Designing a minibinder against a Pseudonocardia anti-sigma regulatory factor

An arginine stands out at this site, offering both a positive charge and a long aliphatic stem beside a patch of leucine and valine side chains. It belongs to the target, an anti-sigma regulatory factor (Ser/Thr protein kinase) from Pseudonocardia. All structures and binding changes here come from computed models of the interface, not from measurements.

Target sequence: MNVHGPQRGVPAAPTAAPTAQGAADRRPVRAVPEELRIVRTAVADELSGIRTAVSRWGRRAGLSADVLVDLLLAVGEAAANAVDHAYRGGPPGPVEVDVQLRRRRSGSVVAARISDQGRWRPATAGAVRDRGRGLPMIRALAAHLDVVATGRGTEVCLELALPD

Starting minibinder, 79 residues: MTEEEERELKRLLRRLFRVARKLYREEKKKYGTGSSILSYYERFLFRIFKEYGITTPEEHNEYLKRFLNEIIDEELRRR

Structure prediction before any mutation:
């Protein structure tokens, strides 16, 4: 007889448990925070909200205070460049900020991407890379920096190395 | 401003000071002046202060005096 009716609604492996409703246990053992993805209007008053969101994410991700400070400086500079330059002469459009932990061959990094949908104006050269304009702080802080400007917007991709 | 926010701001200012000093020295060596770095640093500093709610000239001066003295004292001890 084998009609024990699978009353085992209890899964043997708790794999798809929905996220707890927050704060039931403040210290989950190995939770890795989801990627941060935020979109704001590219105006100066939104910069503090971007900083707060990144700061909160970095603390949840377990970044050291020193790495978090470098992240805040780099993301803030990139977002401020979108505010100052991406939509000049018209109404402001969006700035998107994506931040995540990534694994590289040399160790883990914090990867950030800051993008807009405006028109990037290179200083005087035809190159679309920053040449002494706009991003000196990020260049000094980041282990990797790549800036791509197209007719659809500018994207700043940066990585900060995590110490072991 | 909370104590946590104040600690974060002080760490940001310390890091910004170190990076700005390095960039200033490099620009001065390469071009004979670091004036573009000084202008950039001032604009960046005002933006950071605004993000933490420090918006009047009197508040700027108060926080600069407090944080700059601490940062300079710490840098002298490291050397």
């Amino acid at each position: 007889m084998n009609v024990h009716g699978p009353q085992r609604g209890v899964p043997a492996a708790p794999t798809a448990a929905p996220t707890a409703q927050g704060a039931a246990d403040r210290r989950p053992v190995r939770a890795v925070p989801e990627e941060l993805r935020i979109v704001r209007t590219a105006v100066a008053d939104e910069l503090s909200g971007i900083r707060t969101a990144v700061s909160r994410w970095g603390r949840r991700a377990g970044l050291s205070a020193d790495v978090l400070v470098d992240l805040l400086l780099a993301v803030g500079e990139a977002a401020a460049n979108a505010v100052d330059h991406a939509y000049r002469g018209g109404p402001p459009g969006p700035v998107e900020v994506d931040v995540q932990l990534r694994r590289r061959r040399s160790g883990s990094v914090v990867a950030a991407r800051i993008s807009d949908q405006g028109r990037w104006r290179p200083a005087t050269a035809g190159a679309v890379r920053d040449r002494g304009r706009g991003l000196p702080m990020i260049r000094a802080l980041a282990a990797h920096l790549d800036v791509v400007a197209t007719g659809r917007g500018t994207e700043v991709c940066l990585e900060l190395a995590l110490p072991d | 401003m909370t104590e946590e926010e104040e600690r974060e701001l002080k760490r940001l200012l310390r890091r910004l000071f170190r990076v700005a000093r390095k960039l200033y020295r490099e620009e001065k060596k390469k071009y004979g002046t670091g004036s573009s770095i000084l202008s950039y640093y001032e604009r960046f500093l005002f933006r950071i202060f605004k993000e933490y709610g420090i918006t009047t000239p009197e508040e700027h001066n108060e926080y600069l005096k407090r944080f700059l003295n601490e940062i300079i004292d710490e840098e002298l001890r490291r050397r």

The binder meets the target with two helices. On helix 1, E4 and E8 face target arginines, while L12, R15, L16 and V19 run along target V69, L73 and M137. On helix 2, Y40, F44 and R47 gather around target E77, and E51 and Y52 meet target R51. Each candidate is compared with the parent, meaning the best design so far, and only an improvement replaces it.

1. The predicted binding change for R47Q, on helix 2, is essentially nil. The arginine forms a salt bridge with target E77 and rests against target L47 and A80, whereas glutamine keeps only the L47 contact. That charge pair therefore looks dispensable in this setting. The starting design remains the parent.

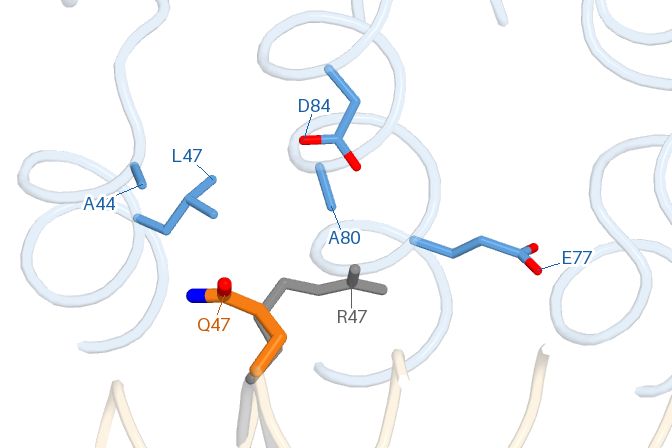
R47Q, with the old side chain in gray, the new one in orange, and target A44, L47, E77, A80 and D84 in blue. Dashes in these pictures mark polar contacts in a single prediction; the text goes by what most predictions agree on, which may be fewer bonds.

2. E8Q, on helix 1, seems to leave predicted affinity intact. Glutamine gives up the salt bridges to target R51 and R59 but still hydrogen-bonds to S55 and lies against L72. Elsewhere, binder L16 picks up target L73 and binder L23 picks up M137. Reach and hydrogen bonding may matter more here than charge. The parent keeps E8.

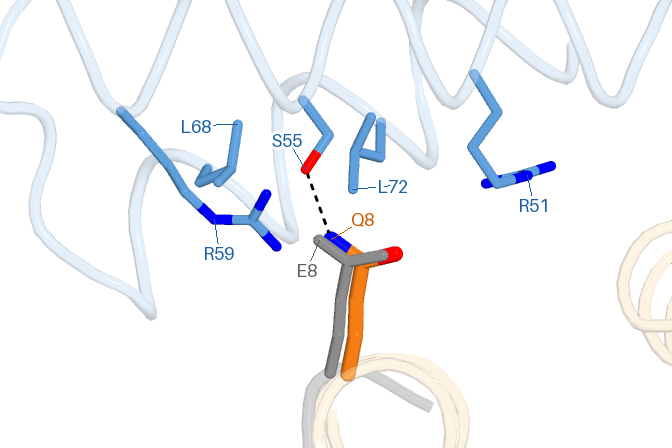
E8Q among target R51, S55, R59, L68 and L72.

3. When introduced into helix 1, L12F severely impairs modelled binding. Leucine sits on target V69 and L73, and phenylalanine adds L72. However, binder E8 loses its hold on target S55 and L72, and binder E4 loses its salt bridge to R59. The larger ring probably gains its contact by crowding its neighbours. The substitution is dropped.

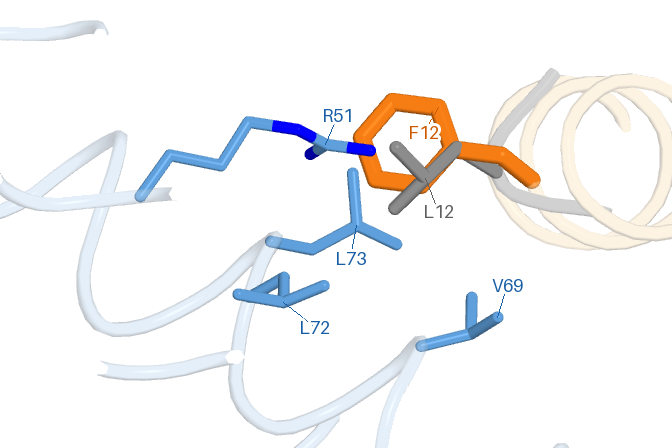
L12F beside target R51, V69, L72 and L73.

4. For L23Y on helix 1 together with Y52Q on helix 2, the computed change is a large decrease in binding. In the parent, L23 touches target P136, and Y52 both leans on and hydrogen-bonds to target R51. The candidate cannot be placed reliably on the target, so there are no new contacts to interpret and neither substitution can be blamed alone. Both are discarded.

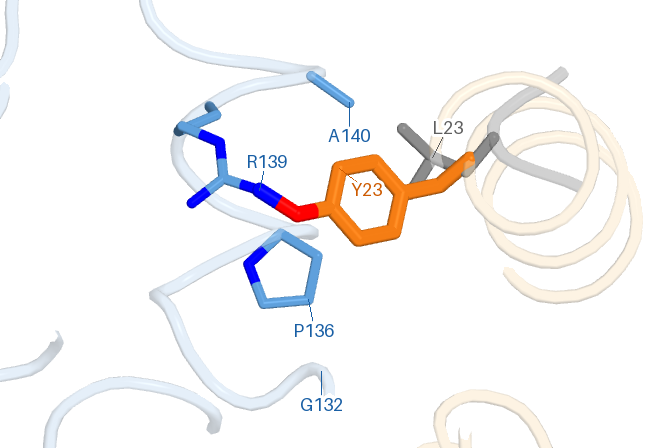
L23Y with target G132, P136, R139 and A140.

5. L16I, on helix 1, appears to leave expected affinity about where it is. The side chain trades contact with target M137 for L73, and binder K50 loses its salt bridge to target D45. Exchanging one nonpolar partner for another is plausibly an even trade. The parent is unchanged.

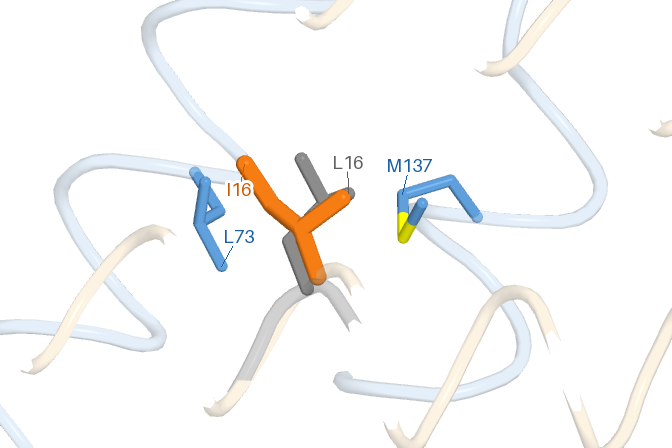
L16I near target L73 and M137.

6. Introduced together into helix 2, Y40L and R47Y sharply weaken predicted binding. Y40 hydrogen-bonds to target E77 and touches M137, while leucine keeps M137 and meets the target loop at R133 and G134. At binder position 47, tyrosine retains target L47 and A80 but swaps the E77 salt bridge for a hydrogen bond to D84. Binder R43 now engages target E77 and N81, and binder E8 leaves L72. The rearrangement around E77 may be costly, but the two effects cannot be separated. Neither substitution is kept.

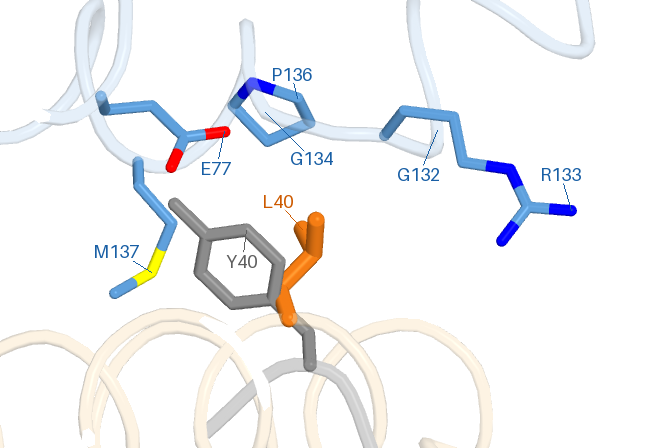
Y40L with target E77, G132, R133, G134, P136 and M137.

7. The modelled binding change for E51Q, on helix 2, is negligible. Glutamine keeps the contact with target L47 and the backbone hydrogen bond with target R51, but loses S48 and the R51 salt bridge. Binder E5 pairs with that arginine instead, which may compensate, while binder F44 and K50 lose target L73 and D45 respectively. The starting design is still the parent.

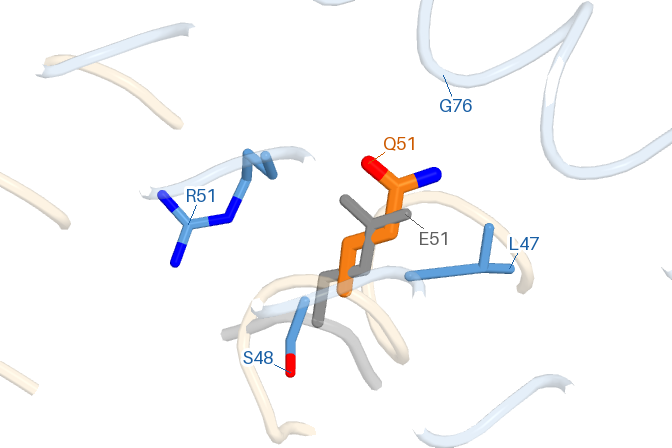
E51Q next to target L47, S48, R51 and G76.

8. E51I, at the same position, seems to enhance predicted affinity. Isoleucine gives up target L47, S48 and the salt bridge, keeps the backbone hydrogen bond, and settles against target R51 and G76. Binder E5 again pairs with R51, and binder L16 and L23 gain target L73 and M137 respectively, although binder Y40 leaves E77 and R15 leaves L141. Since glutamine also removes the charge without helping, the likely benefit is nonpolar packing beside a glycine, where the missing side chain leaves room. This candidate becomes the parent.

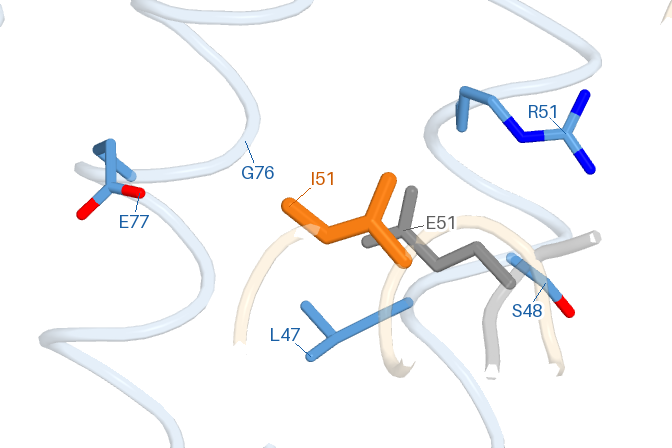
E51I with target L47, S48, R51, G76 and E77.

9. Placed in helix 2 of the new parent, R43P has no appreciable effect on computed binding. Neither arginine nor proline holds a steady contact with the target, which fits the result. Proline usually strains a helix, though, so this is no assurance about folding stability. The parent keeps R43.

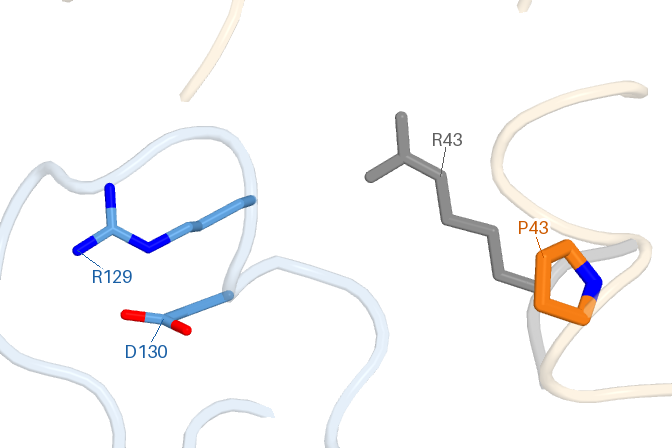
R43P with target R129 and D130.

10. For L12F, now on the parent carrying I51, the predicted change is a steep drop in binding. As in candidate 3, the ring adds target L72 to V69 and L73 while nearby interactions fail: binder E4 no longer rests on R59, E5 loses R51, and E8 loses S55. A similar pattern on both parents suggests that the space suits leucine and is too tight for phenylalanine. L12 stays.

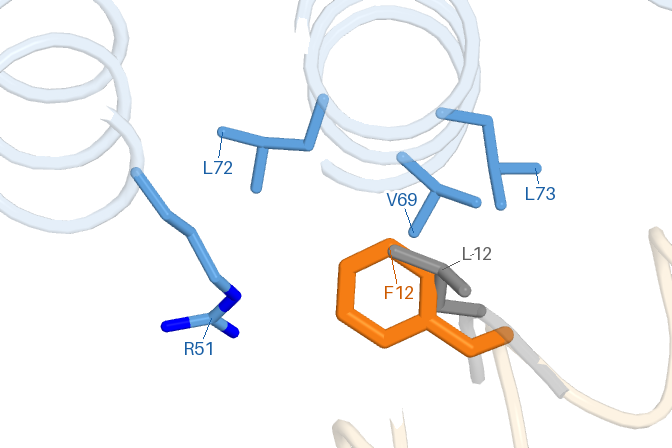
L12F among target R51, V69, L72 and L73.

11. F44E combined with I51E, both on helix 2, appears to diminish modelled affinity greatly. Binder residue 44 still touches target M137, but now puts a negative charge near target E77. The restored glutamate at binder position 51 touches target L47 instead of R51 and G76. The binder shifts, and its E5, L16 and R47 lose contacts with target R51, L73 and N81 respectively. Charge repulsion and the loss of isoleucine packing could both contribute. The parent stands.

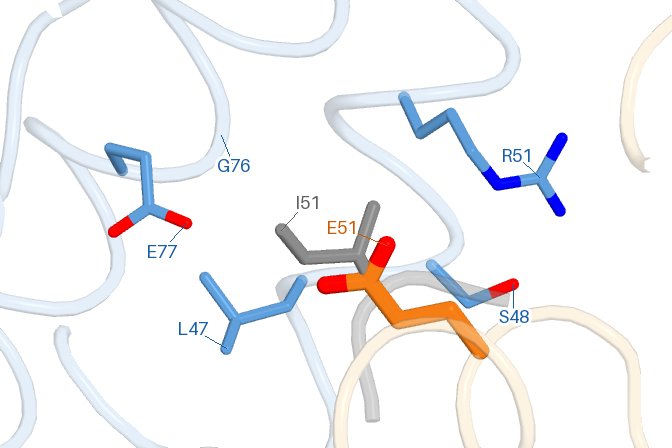
I51E with target L47, S48, R51, G76 and E77.

12. When made in helix 2, K50L has little effect on expected binding. In this parent, lysine lies against target L47 and forms a salt bridge with D84. Leucine loses the bridge but covers target A44 as well as L47, and binder R15 regains target L141. The added packing may offset the lost charge pair. K50 is retained.

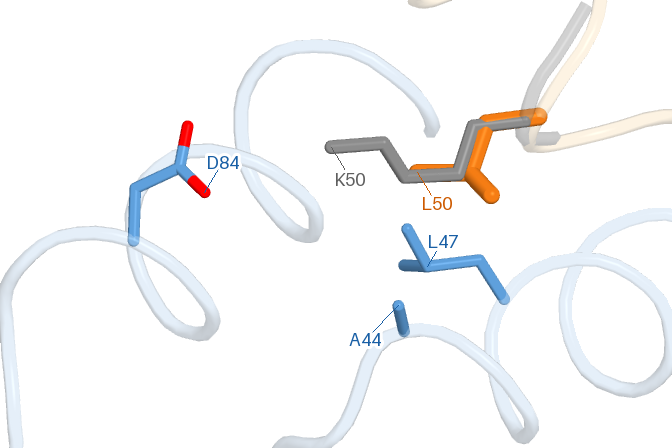
K50L beside target A44, L47 and D84.

13. The computed binding change for Y52L, on helix 2, is a large decrease. Both side chains touch target R51, so the direct contact does not explain it. However, binder E4 loses target R59 and binder E5 loses R51. One reading is that the aromatic ring holds the arginine, or the two binder helices, in an arrangement that leucine cannot support. That would also fit candidate 4, where the ring is likewise missing. The parent keeps Y52.

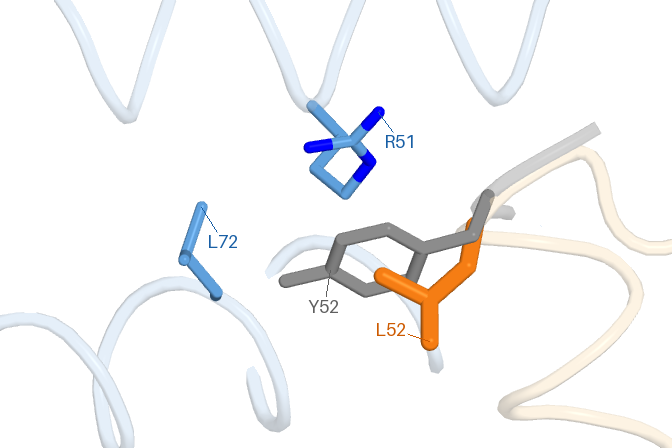
Y52L with target R51 and L72.

14. E8S, on helix 1, seems to cut predicted affinity sharply. Glutamate reaches target R51, S55, R59 and L72, whereas serine makes no lasting contact, and binder E4 also stops resting on R59. Glutamine is tolerated here, albeit on the earlier parent, so serine's short reach is a likelier cause than its lack of charge. The substitution is dropped.

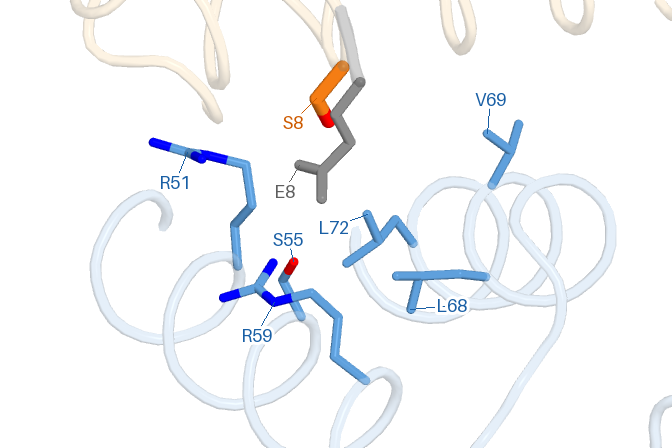
E8S with target R51, S55, R59, L68, V69 and L72.

15. Introduced together, L16A on helix 1 and Y40F on helix 2 improve predicted binding. Leucine sits against target L73 and M137, which alanine only grazes, and neither ring at binder position 40 has a steady target contact. Binder V19 gains target A140, while binder R11, L23 and I51 lose D66, M137 and G76 respectively. The smaller side chain may let helix 1 settle differently, but the contacts do not really explain the gain, and neither substitution can take sole credit. Both are carried forward.

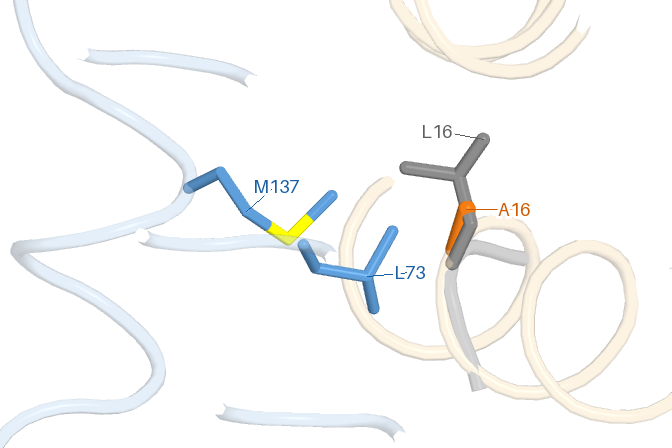
L16A near target L73 and M137.

The best design overall is candidate 15, which carries L16A, Y40F and E51I. It is predicted to bind better than the starting design, and its interface is modelled with confidence.

Final sequence: MTEEEERELKRLLRRAFRVARKLYREEKKKYGTGSSILSFYERFLFRIFKIYGITTPEEHNEYLKRFLNEIIDEELRRR

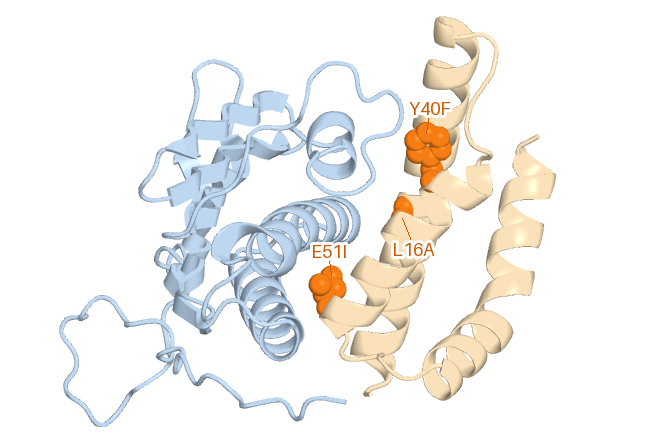
The whole final complex, with the target in pale blue, the binder in pale orange, and the side chains from L16A, Y40F and E51I as orange spheres.

So what does this target want? The predictions favor a close fit around target R51 and the nearby V69, L72 and L73. On the binder, that means a long polar side chain at position 8 that reaches target S55, leucine at 12, isoleucine at 51 and tyrosine at 52. Alanine at 16 and phenylalanine at 40 are favored as a pair. Binder R15 pairs with target D70, and binder V19 and F44 cover M137, although no candidate isolates their contributions.

Individual salt bridges from binder positions 8, 47, 50 and 51 look expendable in the models, and position 43 appears tolerant. The predictions argue against a bulky ring at 12, a short side chain at 8 and leucine in place of the ring at 52. With less certainty, because they come from paired substitutions, they also argue against an acid at binder position 44 near target E77, and against combining Y40L with R47Y.